The binder covers a strongly basic surface of the bacterial regulatory protein RecX, where helices and loops present arginines and lysines among a few aromatic and acidic side chains. All structures here are computed, and every gain or loss in binding is a model's prediction rather than a measurement.

The target sequence is: MTEEERARAYLVKLFKYRPRSRYEVLTRLQQKGFSKEIIQSVLEQAERAGILDDAKFAQLWVEDRLARRPRSRRLLEHELRAKGVAPEYIQRAIARAGFDEEAIARQLIAERLPRLRSLDEATRLRRLVGFLRRRGFSEEIVYRVLKSSSLA

The starting design, a helical minibinder, is: MSKREELKDMVREMDGIDAADAVYDLAKKMDEKQLEKLKEVMAEYGLPQASSKELLLDVLDDYLMPGKAISFLKKVVDKIVD

Here is the predicted structure of the unmutated complex.
Amino acid sequence: MTEEERARAYLVKLFKYRPRSRYEVLTRLQQKGFSKEIIQSVLEQAERAGILDDAKFAQLWVEDRLARRPRSRRLLEHELRAKGVAPEYIQRAIARAGFDEEAIARQLIAERLPRLRSLDEATRLRRLVGFLRRRGFSEEIVYRVLKSSSLA
Amino acid sequence: MSKREELKDMVREMDGIDAADAVYDLAKKMDEKQLEKLKEVMAEYGLPQASSKELLLDVLDDYLMPGKAISFLKKVVDKIVD
């Protein structure tokens, strides 16, 4: 197989498991040692074919994360920036999702709380604070949700 | 191709976010024998201990950072998945 044929085959393999950003594909092709000329050619072909589409990637990423393991806007933005997605596509995907961060945080607490009821109140509070912080929620949201919630 | 071999192939193309999700999804499906092995791997990585499957899932969700998730997943696949 030619270098270009191997690069195309690898690109197809990357998409077998999930959608990919352009930056992910670029980085993976570079790590495999393909030449700059081959990488550029393969990326351009994938873009023309509609296989690489960062606006669609960002949309699918946000939808999947919110359905599987909901998290804050800031964490979603951070993850998409790490995937090399341009800011305008990130903001478009977030806006399209139309999610309410405070409502999400309250839902996450409600789902976790039954498993924490055997703990004393101080330990339960610490666990919930840590949980919401790991999901990327701001201190303001964490305070508001936990202060206004009945944690008994 | 076995589930173990299939997962090994998938792991090669994962980043830390992918790997953390995969660990969680695998743990959801584990039986009691597999969960005991999971507790051993969790202890090796310094993760908090827990007595129930649901609590173990919460620990993984809270404490398994993307930066360590790929190596953790590799151990899970090697030691626990048939």
């Amino acid at each position: 197989m030619t270098e270009e044929e191997r690069a195309r085959a690898y690109l197809v393999k990357l998409f077998k498991y999930r959608p990919r950003s352009r930056y992910e594909v670029l980085t993976r092709l570079q790590q495999k040692g393909f030449s700059k000329e081959i990488i550029q050619s393969v990326l351009e072909q994938a873009e023309r074919a509609g296989i690489l589409d960062d606006a669609k990637f960002a949309q699918l990423w946000v939808e999947d994360r919110l359905a599987r393991r909901p998290r804050s806007r800031r964490l979603l933005e951070h993850e998409l920036r790490a995937k090399g997605v341009a800011p305008e596509y990130i903001q478009r995907a977030i806006a399209r999702a139309g999610f309410d961060e405070e409502a999400i945080a309250r839902q996450l607490i409600a789902e976790r709380l039954p498993r924490l009821r055997s703990l004393d109140e101080a330990t339960r509070l610490r666990r919930l604070v840590g949980f919401l912080r790991r999901r990327g929620f701001s201190e303001e949201i964490v305070y508001r949700v936990l202060k206004s919630s009945s944690l008994a | 191709m076995s589930k173990r071999e299939e997962l090994k192939d998938m792991v090669r193309e994962m980043d830390g976010i992918d790997a953390a999700d995969a660990v969680y999804d695998l743990a959801k499906k584990m039986d009691e024998k597999q969960l005991e092995k999971l507790k051993e791997v969790m202890a090796e990585y310094g993760l908090p201990q827990a007595s129930s499957k649901e609590l173990l899932l919460d620990v993984l969700d809270d404490y398994l950072m993307p930066g360590k998730a790929i190596s953790f997943l590799k151990k899970v696949v090697d030691k626990i998945v048939d």

Each mutant is made from the running best and compared with it. Changed residues always belong to the binder, and the residues they touch belong to the target.

Problem: In the binder's first helix, Arg12 only grazes the target's Arg28. What does changing arginine 12 to glutamate do?

Solution: The mutant ranks better and becomes the running best. Glu12 makes a backbone hydrogen bond with Arg28, and trading positive charge for negative probably suits this basic patch.

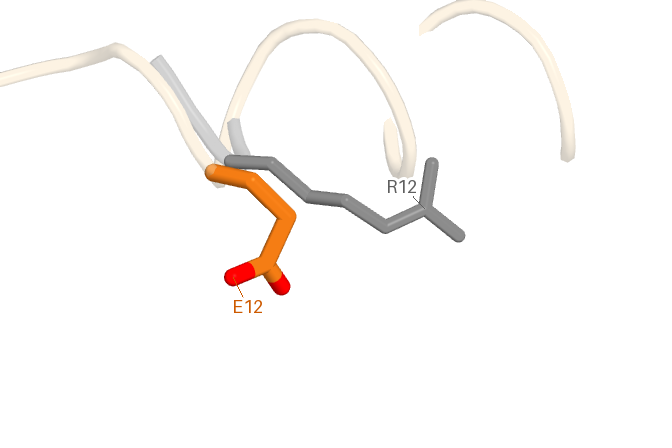
Arginine 12 to glutamate, with the old side chain gray and the new one orange; target residues, blue in the close-ups, are too distant to appear here. Only one of the repeated predictions is pictured each time, with dashes for its possible hydrogen bonds; a bond that most other predictions lack is treated as absent in the text.

Problem: Glu12 bonds to Arg28, Ile17 in the second helix rests on Trp61 and Glu79, and Asp62 in the fourth pairs with Arg112 and Arg134. What follows from glutamate 12 to tryptophan, isoleucine 17 to serine and aspartate 62 to tryptophan?

Solution: Predicted binding is far weaker, and the model cannot place the binder reliably. Lost charge, lost packing or added bulk could each be responsible.

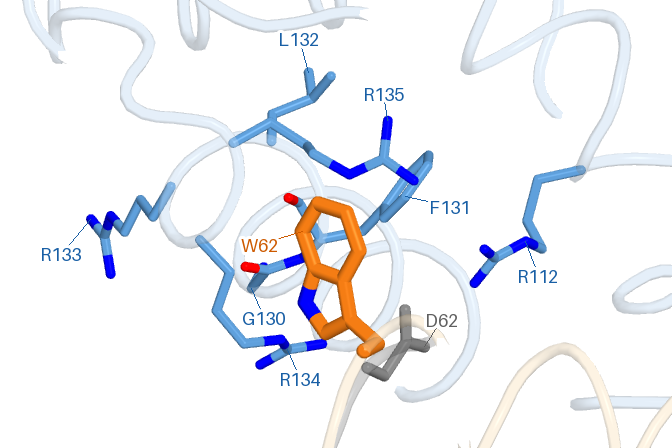
Aspartate 62 to tryptophan, overlaid on the earlier design's pose near target Arg112, Phe131, Arg134 and Arg135.

Problem: Besides Glu12's bond to Arg28, the second helix offers salt bridges from Asp18 to Arg18 and from Asp25 to Arg68. How do glutamate 12 to glutamine, aspartate 18 to serine and aspartate 25 to glutamate fare?

Solution: They rank far worse, with no dependable binding geometry. Removing negative charge is a plausible cause, though no single change can be blamed.

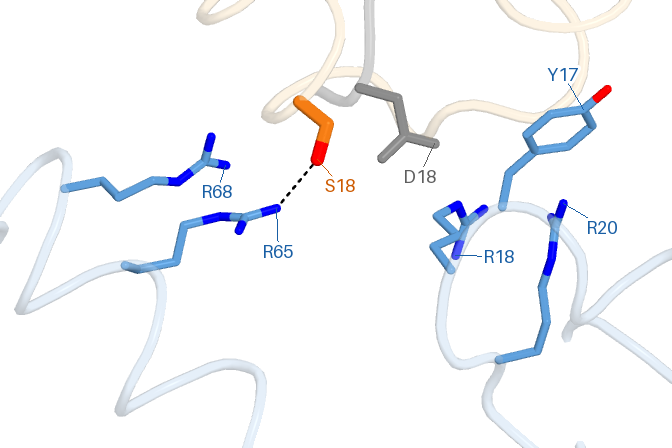
Aspartate 18 to serine, with target Tyr17, Arg18, Arg20, Arg65 and Arg68.

Problem: Met65, in a binder loop, brushes Arg134. What comes of methionine 65 to phenylalanine?

Solution: Predicted affinity is about the same, so methionine stays. The ring does lie against Arg134, but that contact appears to add little.

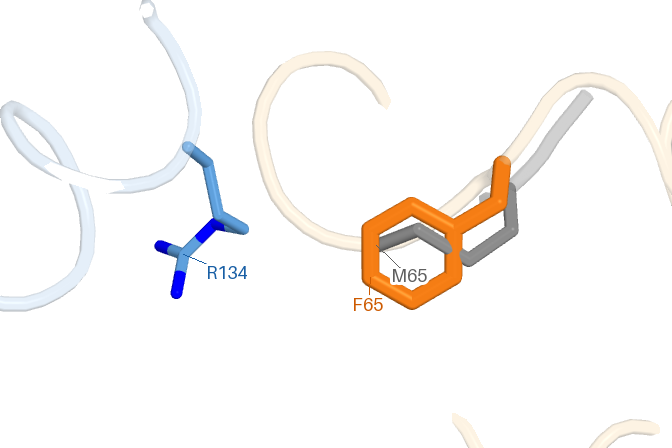
Methionine 65 to phenylalanine, beside target Arg134.

Problem: Asp18 lies against the target's Tyr17 and forms a salt bridge with its Arg18. What is the effect of aspartate 18 to asparagine alone?

Solution: The mutant comes out far behind in the prediction, and its placement is uncertain. Asparagine keeps nearly the same shape without the charge, suggesting that the charge itself matters here.

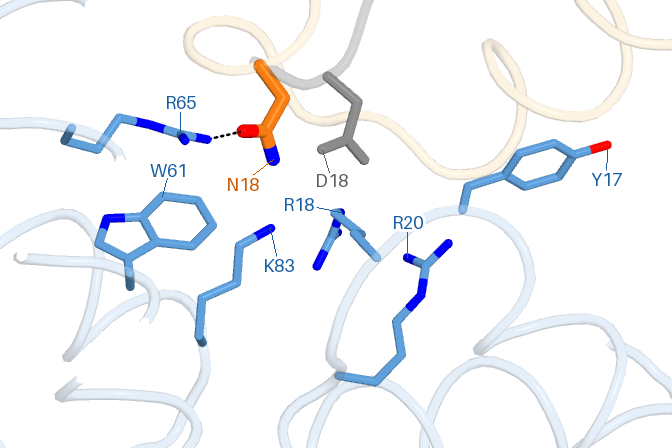
Aspartate 18 to asparagine, among target Tyr17, Arg18, Arg20, Arg65 and Lys83.

Problem: The loop residue Met14 touches Tyr17 and Arg28, Asp21 pairs with Arg65, Arg68 and Arg69, and Asp25 shares Arg68. What about methionine 14 to isoleucine, aspartate 21 to tyrosine and aspartate 25 to arginine?

Solution: Together they are predicted to impair binding severely, and no convincing complex emerges. The arginine cluster loses its acidic partners and faces another arginine, which probably repels it.

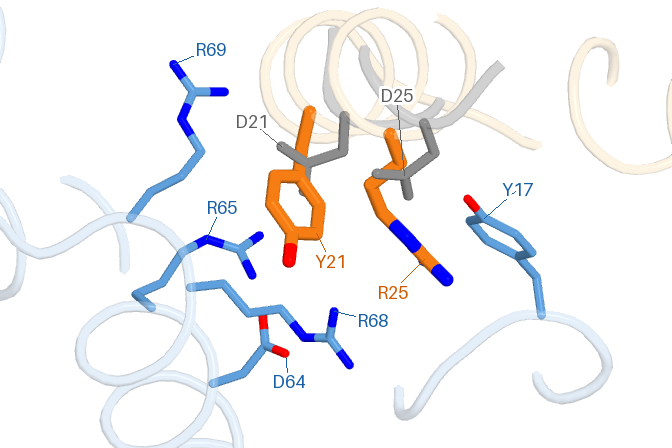
Aspartate 21 to tyrosine and aspartate 25 to arginine, facing target Arg65, Arg68 and Arg69.

Problem: Tyr24, on the binder's second helix, leans on Arg69. How does tyrosine 24 to leucine compare?

Solution: The two rank about level, and tyrosine is kept. Leucine leans on Arg69 too, so the aromatic ring and hydroxyl seem dispensable.

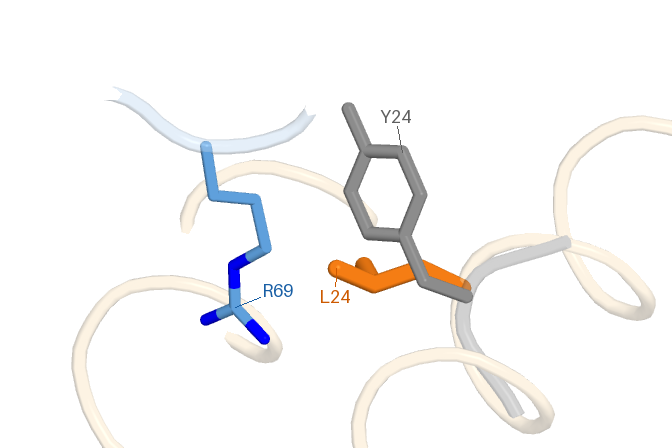
Tyrosine 24 to leucine, next to target Arg69.

Problem: Glu12 meets Arg28, Asp18 pairs with Arg18, and Asp61 in the fourth helix links Arg69, Arg112 and Arg135. What happens with glutamate 12 to arginine, aspartate 18 to glutamate and aspartate 61 to glutamate?

Solution: Predicted affinity is much lower. Arg12 puts positive charge beside Arg28. Glu18 keeps Arg18 and adds Lys83, while Glu61 reaches Phe131 and Arg134 but lets go of Arg112. The binder's Ile17 also leaves Trp61. Repulsion and the longer acids may both disturb the fit.

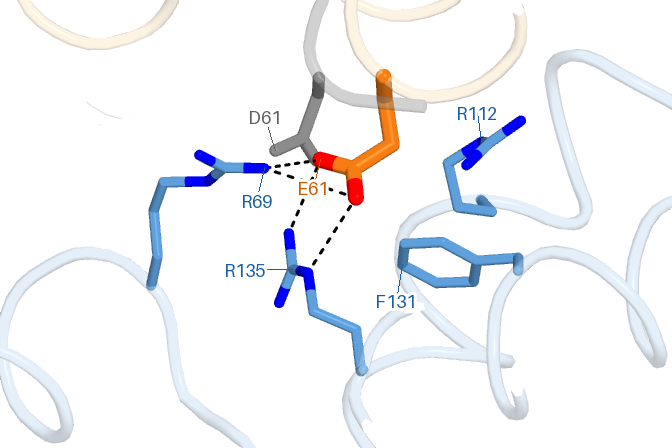
Aspartate 61 to glutamate, with target Arg69, Arg112, Phe131 and Arg135.

Problem: Met14 touches Tyr17 and Arg28, Asp58 pairs with Arg112 and Arg115, and Asp61 with Arg69, Arg112 and Arg135. Where do methionine 14 to valine, aspartate 58 to tyrosine and aspartate 61 to serine lead?

Solution: The mutant ranks far worse and finds no trustworthy position on RecX. Stripping acids from the fourth helix likely leaves those arginines uncompensated, although the valine may contribute.

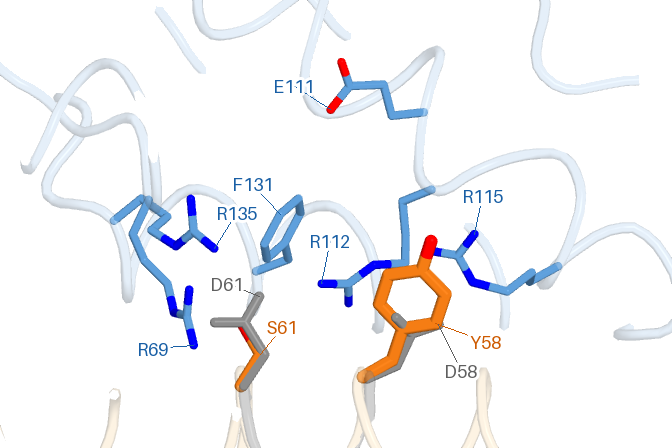
Aspartate 58 to tyrosine and aspartate 61 to serine, overlaid on the earlier design's pose near target Arg69, Arg112, Arg115 and Arg135.

Problem: Glu13 in the first helix engages Tyr10, Lys13, Leu14, Arg20 and Arg28. Met14 lies on Tyr17, and Glu54 on Arg115. What results from glutamate 13 to aspartate, methionine 14 to leucine and glutamate 54 to arginine?

Solution: The prediction puts this mutant far behind. Asp13 retains only a backbone hydrogen bond with Arg28, Leu14 leaves Tyr17, and Arg54 brings like charge to Arg115. Shorter reach and repulsion are both plausible costs.

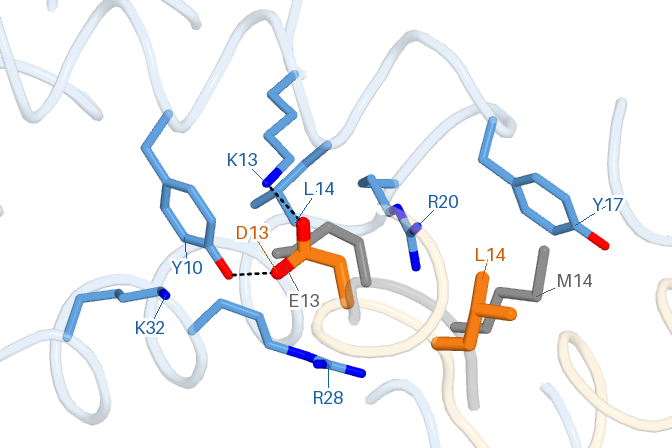
Glutamate 13 to aspartate and methionine 14 to leucine, with target Tyr10, Lys13, Tyr17 and Arg28.

Problem: Glu12 bonds to Arg28, Glu13 spans Tyr10, Lys13, Leu14, Arg20 and Arg28, and Asp62 pairs with Arg112 and Arg134. How do glutamate 12 to leucine, glutamate 13 to aspartate and aspartate 62 to glutamate perform?

Solution: Binding is predicted to be much weaker. Leu12 makes no lasting contact. Asp13 holds Tyr10 and Lys13 but loses Leu14, Arg20 and the Arg28 salt bridge, while Glu62 trades its Arg134 salt bridge for one with Arg127. An acid's length may matter alongside its charge.

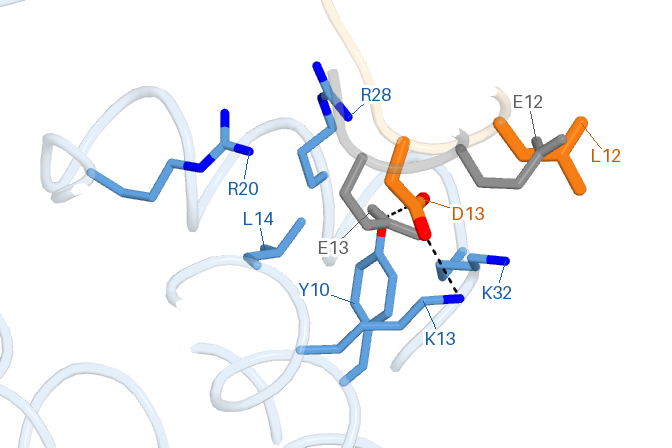
Glutamate 12 to leucine and glutamate 13 to aspartate, near target Tyr10, Lys13, Arg20 and Arg28.

Problem: Glu12, Asp25 and Glu54 face Arg28, Arg68 and Arg115, respectively. What do glutamate 12 to methionine, aspartate 25 to proline and glutamate 54 to arginine do?

Solution: They rank far worse. Met12 and Pro25 only skim their partners, and Arg54 sits against the like-charged Arg115. New salt bridges elsewhere apparently cannot offset the lost acids, and proline may also strain the second helix.

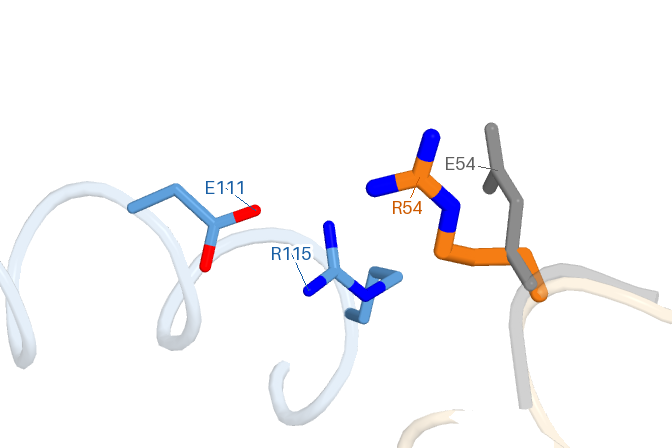
Glutamate 54 to arginine, with target Glu111 and Arg115.

Problem: Met14 contacts Tyr17 and Arg28, Tyr24 rests on Arg69, and Asp25 pairs with Arg68. What about methionine 14 to leucine, tyrosine 24 to asparagine and aspartate 25 to alanine?

Solution: Predicted affinity falls sharply. Leu14 and Ala25 lose steady contact, and Asn24 scarcely reaches Arg69. The loss probably reflects packing and a salt bridge given up with nothing in return.

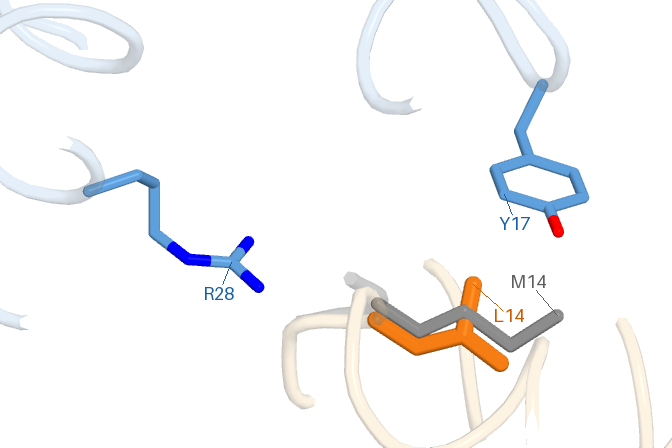
Methionine 14 to leucine, near target Tyr17 and Arg28.

Problem: Glu12 has its backbone hydrogen bond with Arg28. What does glutamate 12 to lysine do alone?

Solution: The mutant ranks worse. Lys12 only grazes Arg28, as the original arginine did, supporting the inference that negative charge suits this position better than positive.

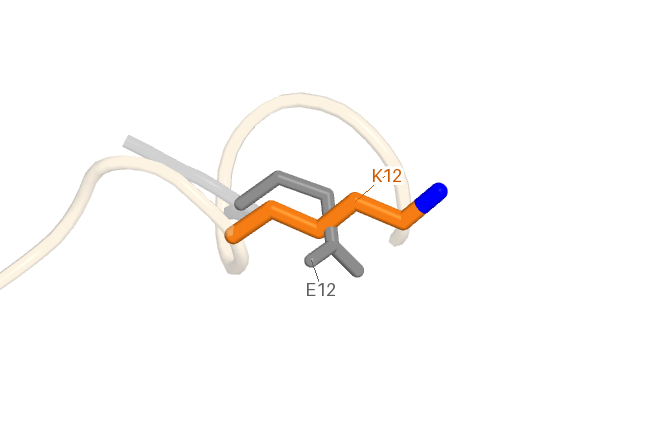
Glutamate 12 to lysine, with no target residue near enough to be drawn.

Problem: Glu12 meets Arg28, Met14 lies on Tyr17, and Ala20 in the second helix brushes Arg69. What follows from glutamate 12 to leucine, methionine 14 to glutamate and alanine 20 to phenylalanine?

Solution: These changes are predicted to impair binding greatly. Leu12 hardly touches Arg28. Glu14 pairs with Arg18 and Phe20 settles on Arg69, but the binder's Asp15 loses Arg18 and its Asp21 loses Arg68. The new contacts may simply displace existing ones.

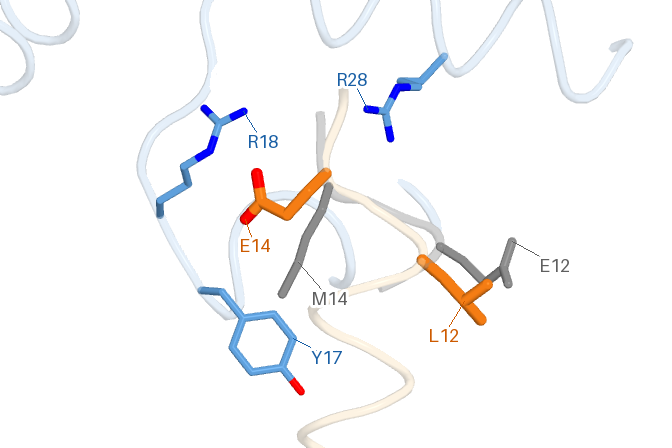
Glutamate 12 to leucine and methionine 14 to glutamate, with target Tyr17, Arg18 and Arg28.

Problem: The binder's Asp18 sits against the target's Tyr17 and Arg18. How does aspartate 18 to alanine fare?

Solution: It comes out far behind in the prediction, without a reliable docking position. As with asparagine, losing the carboxylate that pairs with Arg18 is the likely cause.

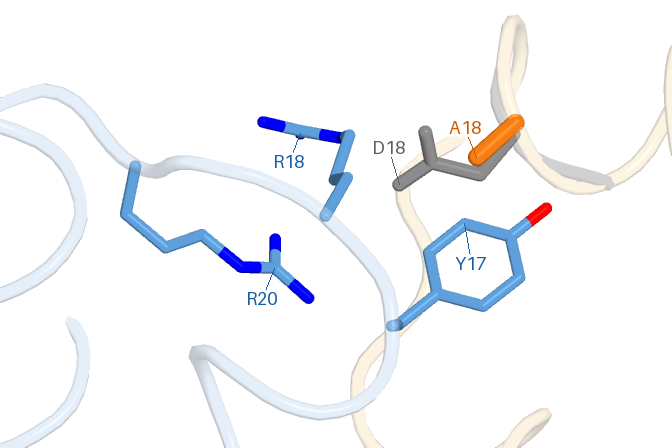
Aspartate 18 to alanine, overlaid on the earlier design's pose beside target Tyr17, Arg18 and Arg20.

Problem: Tyr63, in the fourth helix, skims Arg127, Met65 skims Arg134, and Ile70 in the fifth helix has no regular partner. What comes of tyrosine 63 to asparagine, methionine 65 to proline and isoleucine 70 to leucine?

Solution: Predicted binding is stronger, and all three changes enter the running best. None of the new residues holds steady contact with RecX. Elsewhere, the binder's Asp9 gains Lys16 and Tyr17, while its Glu12 loses the Arg28 bond and its Asp15 loses Arg18. The contacts do not clearly explain the gain; an effect on the binder's own shape is possible.

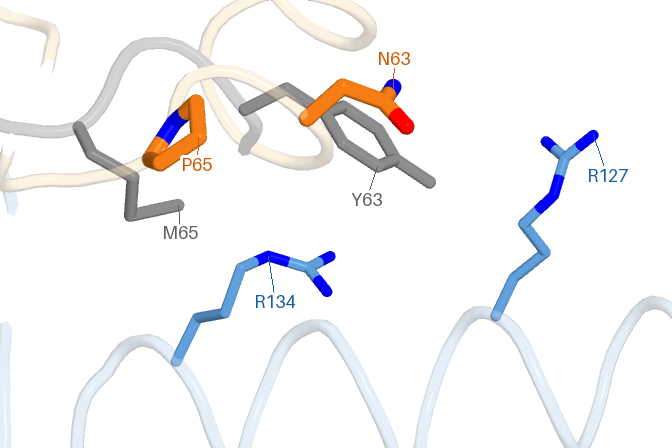
Tyrosine 63 to asparagine and methionine 65 to proline, near target Arg127 and Arg134.

Problem: Ile17 now nestles against Trp61, Glu79 and Lys83. What is the effect of isoleucine 17 to arginine?

Solution: The mutant ranks far worse. Arg17 abandons those partners for Ala82, forming no salt bridge with Glu79, and the binder's Asp18 loses its pairing with Lys83. This spot seems to favor a compact hydrophobic side chain.

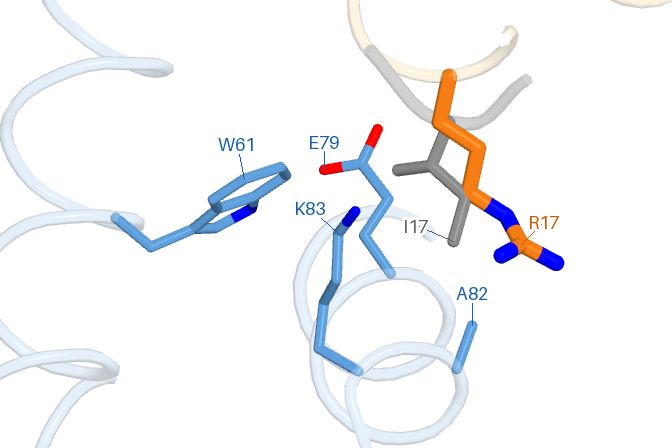
Isoleucine 17 to arginine, among target Trp61, Glu79, Ala82 and Lys83.

Problem: Asp25 pairs with Arg68, Glu54 now just brushes Arg115, and Asp58 pairs with Arg112 and Arg115. What happens with aspartate 25 to tryptophan, glutamate 54 to aspartate and aspartate 58 to threonine?

Solution: Predicted affinity is far lower. Trp25 lies against Arg68 without a charge to offer, Asp54 remains marginal, and Thr58 scarcely reaches either arginine. The missing salt bridges are the likeliest explanation.

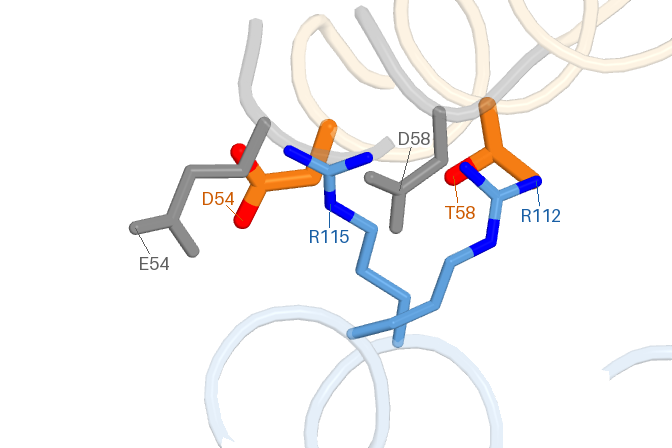
Glutamate 54 to aspartate and aspartate 58 to threonine, with target Arg112 and Arg115.

The best design overall carries Glu12, Asn63, Pro65 and Leu70. It ranks far better than the start, and its interface is confidently modelled.

Its sequence is: MSKREELKDMVEEMDGIDAADAVYDLAKKMDEKQLEKLKEVMAEYGLPQASSKELLLDVLDDNLPPGKALSFLKKVVDKIVD

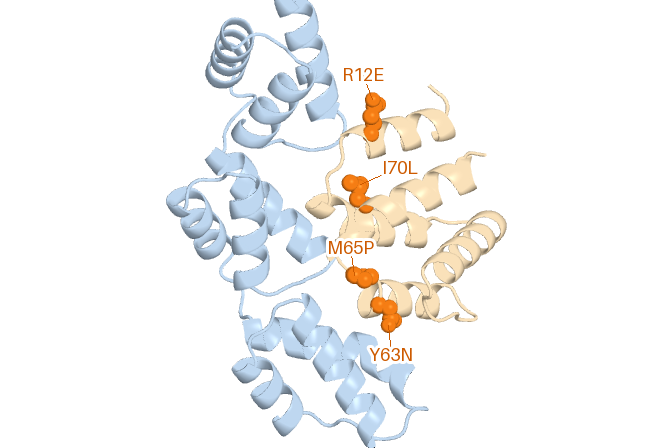
The final complex, with the target pale blue, the binder pale orange and the side chains that differ from the start as orange spheres.

Against RecX, the predictions favor an acidic face with well-placed hydrophobic packing. The clearest single cases are aspartate at binder position 18, which finally pairs with the target's Arg18, Arg65 and Lys83, and isoleucine at 17, against Trp61, Glu79 and Lys83. At 12, glutamate beats arginine and lysine, and it ends up paired with the target's Lys13.

The other acids appear worth keeping, although they are altered only in combination or not at all. The binder's Asp9 and Glu13 serve the patch around Lys13, Tyr17 and Arg28. Its Asp21 and Asp25 meet Arg65, Arg68, Arg69 and Arg71, and its Asp58, Asp61 and Asp62 engage Arg112, Arg115, Arg134 and Arg135. Position 24 accepts tyrosine or leucine, and position 65 tolerates variety.

The predictions disfavor neutralizing the central acids or placing positive charge opposite the target's arginines. Even exchanging aspartate and glutamate deserves caution, as does replacing the binder's Met14, since every combination containing such a change ranks far worse.